Antibody Fv variants against an N4 Gp49/Sf6 gene 66 family phage protein

The target is a phage protein of the N4 Gp49/phage Sf6 gene 66 family, from Pseudomonadota.

Target sequence: MTNESEIEAEIQATGKTAPRLTPDAIDATIVSEMYHVFPGTTLTICALTLRNGYIVTGESAAASPENFDANIGRKIARDNARNKIWGLEGYLLRERLSQV

Starting Fv, with heavy and light chains each numbered sequentially: VH: QVQLVQSGAEVKKPGASVKVSCKGSGYTFTSAYMHWVRQAPGQRLEWIGEIYPEFRETKYNQKFKGRVTLTVDISASTAYMELSSLRSEDTAVYYCARLSFRSSLLFFDIWGQGTLVTVSS VL: DVVMTQSPLSLPVTPGEPASISCRSSFSLVYGKGKTLLNWYLQKPGQSPQLLIYGVSNRASGVPDRFSGSGSGTDFTLKISRVEAEDVGVYYCMQLLKDTFTFGQGTKVEIK

Structure prediction before any mutation:
Amino acid sequence: MTNESEIEAEIQATGKTAPRLTPDAIDATIVSEMYHVFPGTTLTICALTLRNGYIVTGESAAASPENFDANIGRKIARDNARNKIWGLEGYLLRERLSQV
Amino acid sequence: QVQLVQSGAEVKKPGASVKVSCKGSGYTFTSAYMHWVRQAPGQRLEWIGEIYPEFRETKYNQKFKGRVTLTVDISASTAYMELSSLRSEDTAVYYCARLSFRSSLLFFDIWGQGTLVTVSS
Amino acid sequence: DVVMTQSPLSLPVTPGEPASISCRSSFSLVYGKGKTLLNWYLQKPGQSPQLLIYGVSNRASGVPDRFSGSGSGTDFTLKISRVEAEDVGVYYCMQLLKDTFTFGQGTKVEIK
């Protein structure tokens, strides 16, 4: 997934739009987020609950315990989970457009 | 056209507090970490801290812990940095910056224009 | 804190010539499987910093291909293959591996 700000700027610059997903639409699907760091590991899991009840997960793991940082791990795990929503919502948009 | 627009320059006396605002537009304010960075004249950039607006979760550079408070007003899409007990060495340009991701790599992709805070007797 | 050290601190260049900036980290910046959390920023005179390179070698959108980054672990290099007048400013490397993010001292590039 490319940088969302850059994608949005390019769409606005072209002046050509079709129904499309926006960062705002993706973020509006998320109703909660939870995190877990597995004890004794560098593994962080993020679980994002979507407004329809579906759960996507993302993970991160540092190369070694000394390179682990809890805040960095949460950020990466969350981004990896959020990236899965783009795929799911993209499929749904395509499906809706095909039924007209 | 993601933008971060900061409040204007401030002049303060030692011991006072300052509150700098940073208004975000063109993106979903609650879904991105907002960071604060400062630059004293002729010095390197220095990270101050971060806030995750959705949950108001904060992390601070230990150097500033106890003197800095980061807050947000979600309805106004605005982040705030308050620095108390100001000293002359706090004279700097203060920046807000949005954290972004690509392929599990992190970076500040959008910066505010900076706010000069001058602390003088 | 992870200490970031740049050299040189001042780099006068002749337009059209190459420039090279070194950055060294006191700690390996390798996070996970091929992910190294080292970025480069340019601060042009009177402006905010702007992202040039992320993850060692990836150019940000709109950054000309005369800018390239390389390195591994603790030693990193930013190269400008042919310096132009618009490239003047202060270049900073930045680590994002550890929570207290830190920057190098900056390298001031100016036309001589």
């Amino acid at each position: 997934m490319t940088n969302e700000s850059e994608i949005e700027a390019e769409i606005q610059a072209t002046g050509k739009t079709a129904p499309r997903l926006t960062p705002d639409a993706i973020d509006a699907t998320i109703v909660s987020e939870m995190y877990h760091v597995f004890p004794g590991t560098t593994l962080t899991i993020c679980a994002l609950t979507l407004r329809n009840g579906y759960i996507v997960t993302g993970e991160s793991a540092a190369a070694s315990p000394e390179n682990f940082d809890a805040n960095i791990g949460r950020k990466i795990a969350r981004d990896n989970a959020r990236n899965k929503i783009w795929g799911l919502e993209g499929y749904l948009l395509r499906e809706r457009l095909s039924q007209v | 056209q993601v933008q971060l627009v900061q409040s204007g320059a401030e002049v303060k006396k030692p011991g006072a507090s300052v509150k700098v605002s940073c208004k975000g537009s063109g993106y979903t304010f609650t879904s991105a970490y907002m960071h604060w960075v400062r630059q004293a004249p002729g010095q390197r950039l220095e990270w101050i801290g971060e806030i995750y607006p959705e949950f108001r979760e904060t992390k601070y550079n230990q150097k500033f812990k106890g003197r800095v408070t980061l807050t947000v007003d979600i309805s106004a899409s605005t982040a705030y940095m308050e620095l108390s007990s100001l000293r002359s060495e706090d004279t700097a340009v203060y920046y807000c910056a949005r954290l972004s991701f690509r392929s599990s790599l992190l970076f500040f992709d959008i910066w505010g224009q900076g706010t000069l805070v001058t602390v003088s007797s | 804190d992870v200490v970031m050290t740049q050299s040189p601190l001042s780099l006068p260049v002749t337009p059209g010539e190459p420039a090279s900036i070194s950055c060294r980290s006191s700690f390996s910046l390798v996070y996970g499987k091929g992910k190294t959390l080292l970025n480069w920023y340019l601060q042009k005179p009177g402006q905010s910093p702007q992202l040039l390179i992320y993850g060692v070698s990836n150019r940000a959108s709109g950054v000309p291909d005369r800018f390239s980054g390389s390195g591994s672990g603790t030693d990193f290099t930013l190269k400008i293959s042919r310096v132009e007048a618009e490239d003047v400013g202060v270049y900073y490397c930045m680590q994002l591996l550890k929570d207290t993010f830190t920057f190098g001292q900056g390298t001031k590039v100016e036309i001589k």

All structures and binding effects here are model predictions, and experiments might show something different.

Trial 1. Heavy F101R is predicted to diminish binding sharply. In the starting design, which is the first template, this CDR-H3 phenylalanine lies against K75 and D79 on a target helix. Arginine could in principle pair with D79, but the variant has no reliably modelled binding position. It probably suffers from losing the ring and bringing a positive charge next to K75.

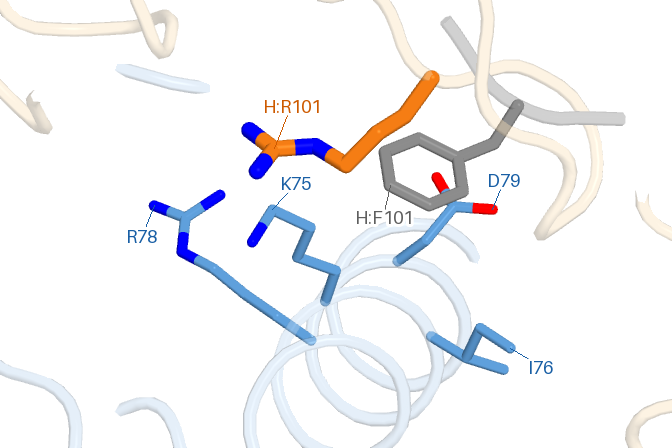
Heavy F101R, with the old side chain in gray, the new one in orange, and target K75, I76, R78 and D79 in blue. Dashes in these pictures mark polar contacts in a single prediction; some don't hold up in repeat predictions, and the text doesn't count them.

Trial 2. Heavy T28H comes out level in the prediction and is not kept. In CDR-H1, histidine preserves the backbone hydrogen bond to target D24 and the contact with D27, but trades threonine's side-chain bond to D24 for contact with target A28. The binder also shifts, losing the hydrogen bond from heavy S31 to D27 and the packing of light L97 against target N67.

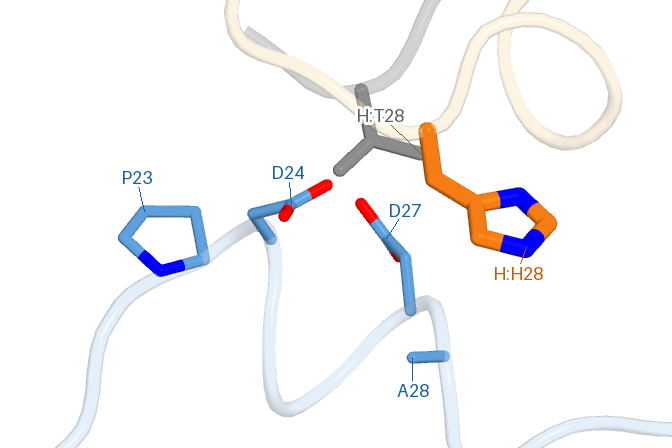
Heavy T28H beside target P23, D24, D27 and A28.

Trial 3. Heavy E57L gives a far poorer predicted binder. The CDR-H2 glutamate forms a salt bridge with target R74, which leucine cannot supply. The variant's placement is too uncertain to show new contacts, but the missing charge pair is a likely cause.

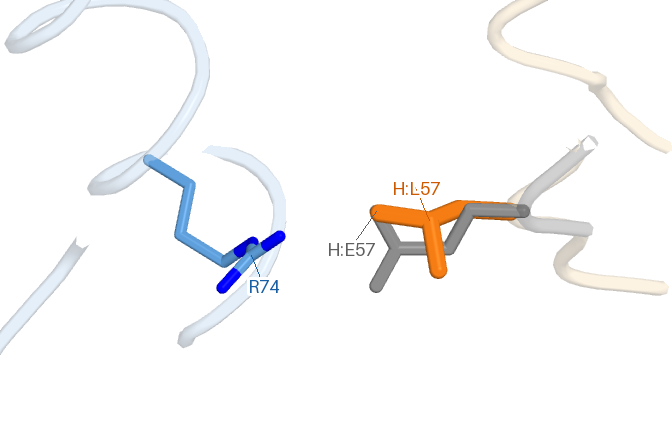
Heavy E57L and target R74, with the variant overlaid on the template's pose.

Trial 4. Light G32N underperforms badly in silico. This CDR-L1 glycine only grazes target A61 and A63, and no dependable complex emerges with asparagine. There may be no room for a side chain, or the loop may need a backbone shape that glycine adopts most easily.

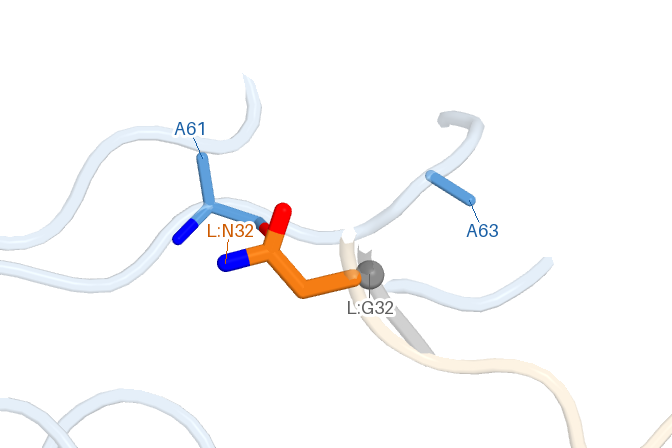
Light G32N superimposed on the template's pose, near target A61 and A63.

Trial 5. Heavy E54R is predicted to boost binding. The CDR-H2 glutamate has no lasting target contact, whereas arginine forms a salt bridge with target E33. That pairing apparently outweighs the nearby positive charge of target R78. Elsewhere, light S61 gains a hydrogen bond to target E6. This variant becomes the template.

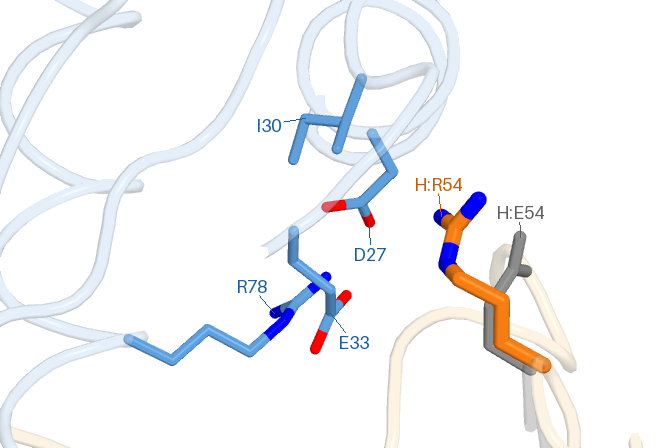
Heavy E54R among target D27, I30, E33 and R78.

Trial 6. Heavy R54K/R102S with light F27Q leaves predicted binding about unchanged. Heavy K54 hydrogen-bonds to the backbone of target I30 in place of the E33 salt bridge. Heavy S102 keeps a bond to the backbone of target M1 but loses arginine's packing against M1 and N3. Light Q27 only skims target E66 and N67, where phenylalanine rested against E66. Gains elsewhere, including a hydrogen bond from heavy E50 to target N71, may offset the losses, though the individual effects cannot be separated. The template stays.

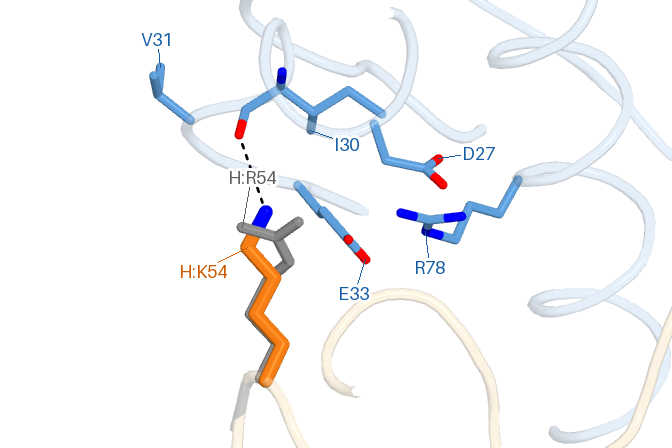
Heavy R54K with target I30, V31, E33 and R78.

Trial 7. Light V30L performs about like the template in silico and is not adopted. Either residue's backbone hydrogen-bonds to target N67, and leucine adds contact with target A63, while light S61 loses its contacts with target E6. An interaction made through the backbone plausibly leaves some freedom in the side chain.

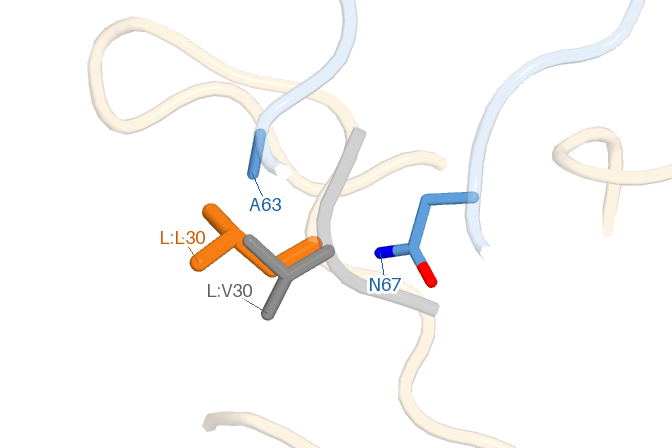
Light V30L next to target A63 and N67.

Trial 8. Heavy Y33F makes little difference to predicted binding, and the template keeps tyrosine. Both rings sit against target K75, suggesting that this CDR-H1 position provides a surface for the lysine's hydrocarbon chain and has little need of the hydroxyl.

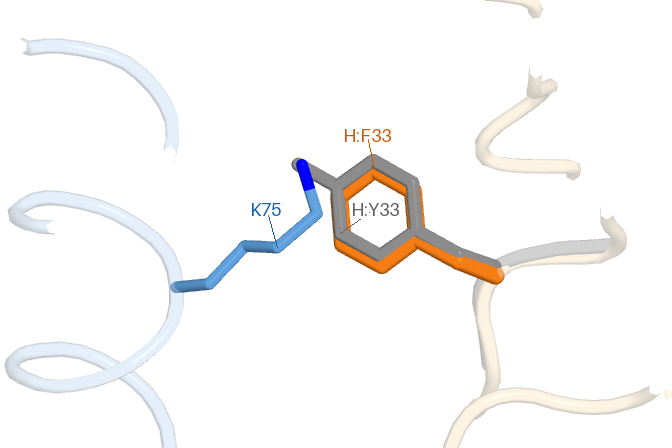
Heavy Y33F beside target K75.

Trial 9. Heavy T28R with light L96V/L97V comes out ahead in the prediction. Heavy R28 forms a salt bridge with target D24, where threonine made hydrogen bonds, and lies along target D27 and A28. The CDR-L3 valines remain as marginal as the leucines, with light V96 near target I72 and light V97 near target N67, D69 and I72. Some contacts disappear, including the bond from heavy S31 to D27. Arginine suits this acidic helix chemically, but no trial isolates its contribution. All three mutations enter the template.

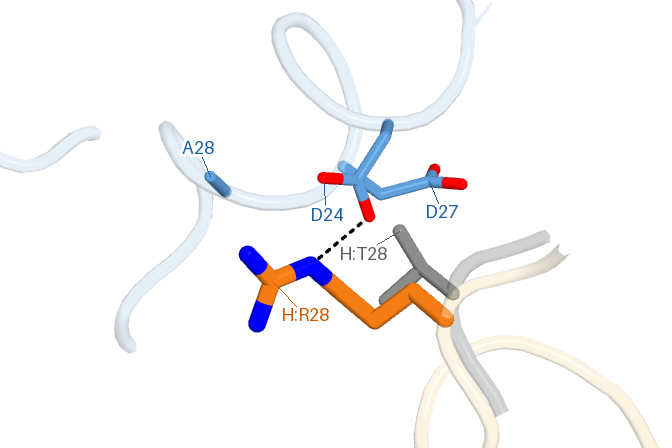
Heavy T28R with target D24, D27 and A28.

Trial 10. Heavy S104L with light F27Y/D99G is predicted to destabilize the complex severely. In the template, heavy S104 hydrogen-bonds to target N80, light F27 rests on target E66 and N67, and light D99 bonds to target N71 and, through its backbone, D69. Glycine removes an acid near D69, but also removes the side chain serving N71 and may loosen the loop. Leucine lacks serine's hydroxyl. With no trustworthy structure and three simultaneous changes, the blame cannot be assigned.

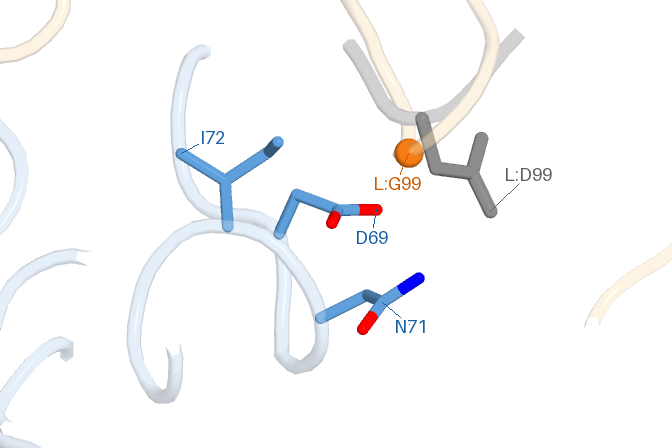
Light D99G near target D69, N71 and I72.

Trial 11. Heavy R54Q falls far behind in the prediction. In the current template, arginine pairs with target E33 and hydrogen-bonds to the backbone of target I30 and V31. Glutamine merely brushes target E33 and R78. Since lysine is tolerated within the trial 6 combination and glutamate trails arginine, a long, positively charged side chain seems to be what matters.

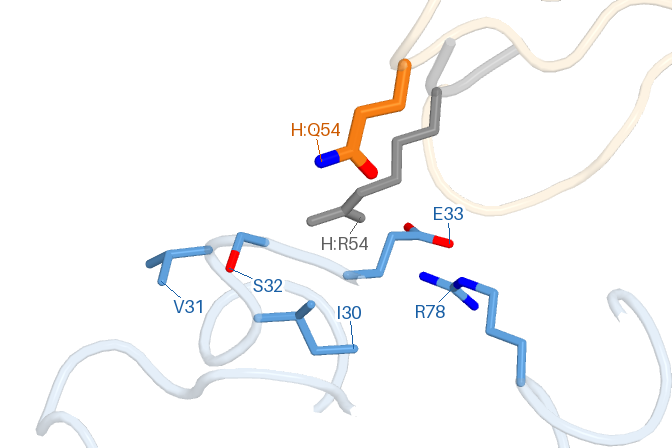
Heavy R54Q among target I30, V31, S32, E33 and R78.

Trial 12. Heavy F55L yields a better predicted binder and is carried into the template. Phenylalanine and leucine both lie against target E33, so the contacts do not explain the gain. The smaller side chain may simply fit more comfortably beside this target strand.

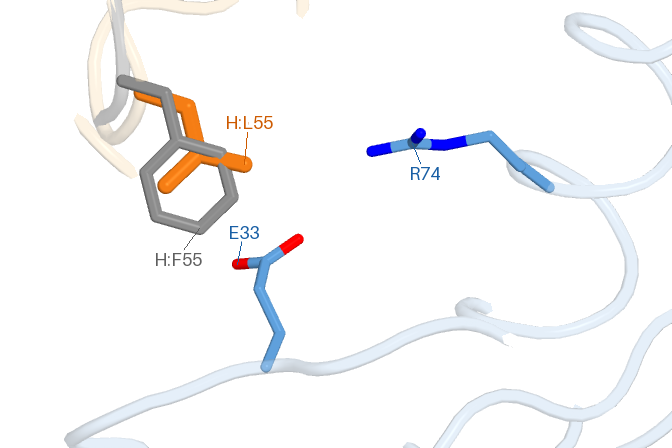
Heavy F55L with target E33 and R74.

Trial 13. Heavy Y52L is predicted to diminish binding greatly. Tyrosine both packs against and hydrogen-bonds to target E33 and R78, while leucine holds no consistent contact. Its CDR-H2 neighbors suffer too: heavy R54 loses its bond to target I30, heavy L55 its contact with E33, and heavy E57 its salt bridge to target R74. The tyrosine appears to help seat the whole loop.

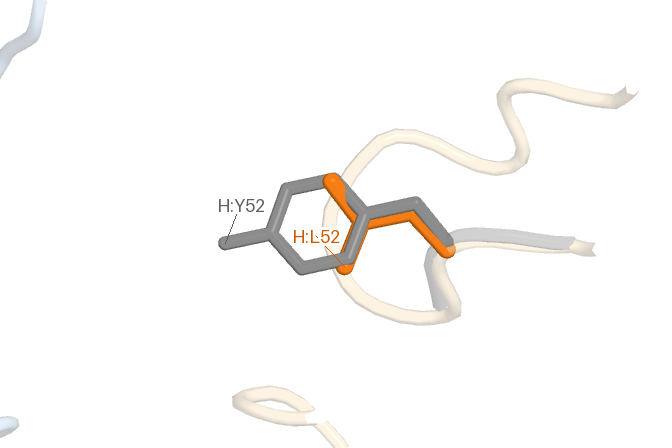
Heavy Y52L, with the old binder overlaid on the new pose and no target residue close enough to draw.

Trial 14. Heavy L55I underperforms in silico. Isoleucine fails to maintain leucine's contact with target E33, and new hydrogen bonds from heavy R98 to target S5 and light S61 to target E6 do not compensate. Phenylalanine and leucine both reach E33, so isoleucine's branching close to the backbone may be the obstacle.

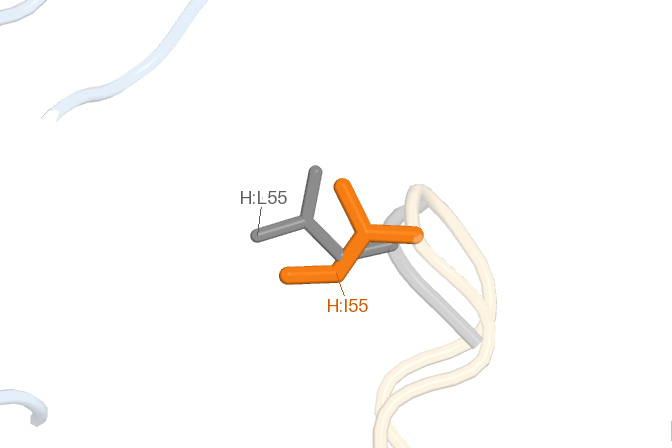
Heavy L55I, with the old binder superimposed on the new pose and no target residue within drawing range.

Trial 15. Heavy Y33W roughly ties with the template in the prediction and is not kept. Tryptophan retains contact with target K75 and extends to R78, and heavy E50 gains a bond to target N71. Against that, light D99 loses its K75 salt bridge and its contact with target I72, and heavy R28 loses its backbone bond to target D24. All three aromatic residues tried here seem to serve similarly.

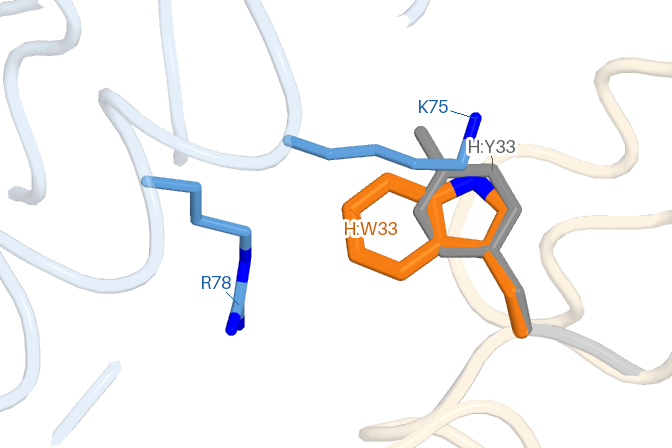
Heavy Y33W near target K75 and R78, with the old binder placed on the new pose.

Trial 16. Heavy F101W makes a poorer predicted binder. Tryptophan hydrogen-bonds to target D79 and lies against D79 and R82, but gives up phenylalanine's contact with target K75. Added contacts from heavy S104 and L106 do not rescue it, even though L106 reaches K75. Together with trial 1, this suggests that a compact, nonpolar ring spanning K75 and D79 fits best.

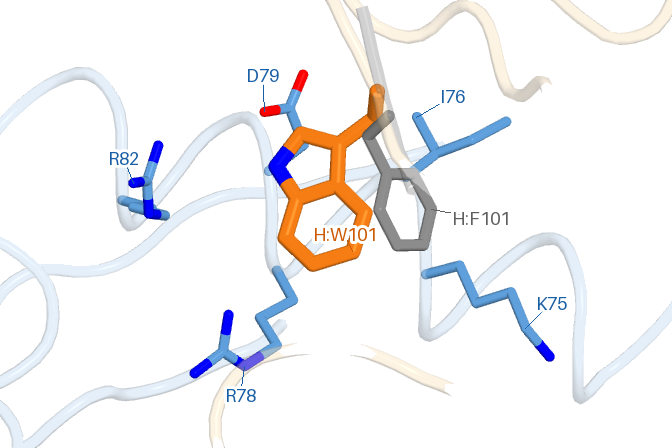
Heavy F101W among target K75, I76, R78, D79 and R82.

The best design is the template from trial 12, a far better predicted binder than the start, with a confidently modelled interface. It carries heavy T28R/E54R/F55L and light L96V/L97V.

Final sequence: VH: QVQLVQSGAEVKKPGASVKVSCKGSGYRFTSAYMHWVRQAPGQRLEWIGEIYPRLRETKYNQKFKGRVTLTVDISASTAYMELSSLRSEDTAVYYCARLSFRSSLLFFDIWGQGTLVTVSS VL: DVVMTQSPLSLPVTPGEPASISCRSSFSLVYGKGKTLLNWYLQKPGQSPQLLIYGVSNRASGVPDRFSGSGSGTDFTLKISRVEAEDVGVYYCMQVVKDTFTFGQGTKVEIK

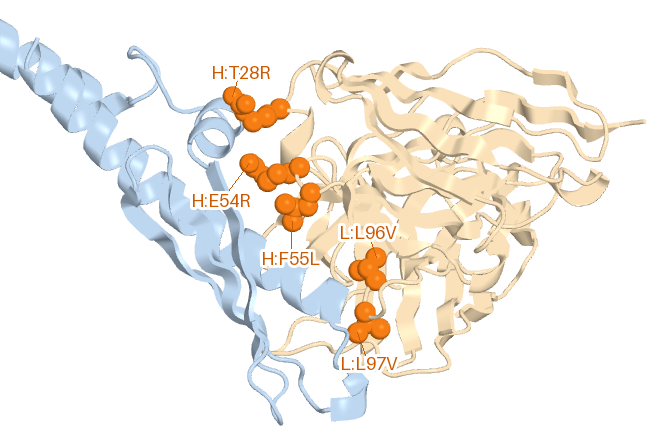
The whole final complex, with the target in pale blue, the binder in pale orange and side chains that differ from the start as orange spheres.

The predictions favor a CDR-H2 matched to the target's mixed charges: heavy Y52 against target E33 and R78, a long cation at heavy 54 reaching target E33 or the I30 backbone, leucine at heavy 55, and heavy E57 paired with target R74. Around target K75, they favor an aromatic ring at heavy 33 and phenylalanine at heavy 101, alongside a salt bridge from heavy E50 that no trial tests. Arginine at heavy 28 suits target D24 and D27, though its support comes from a combined trial and its salt bridge is absent from the final model.

The light chain covers the target loop around A62 to D69 and the adjoining helix, largely through light Y31, K98 and D99, none of them varied alone. The models favor keeping light G32 and, less certainly, the polar contacts of light D99 and heavy S104. They disfavor leucine at heavy 52 or 57, glutamate or glutamine at heavy 54, isoleucine at heavy 55, and arginine or tryptophan at heavy 101. Extra bulk at light 30 or heavy 33 is tolerated but brings no predicted gain.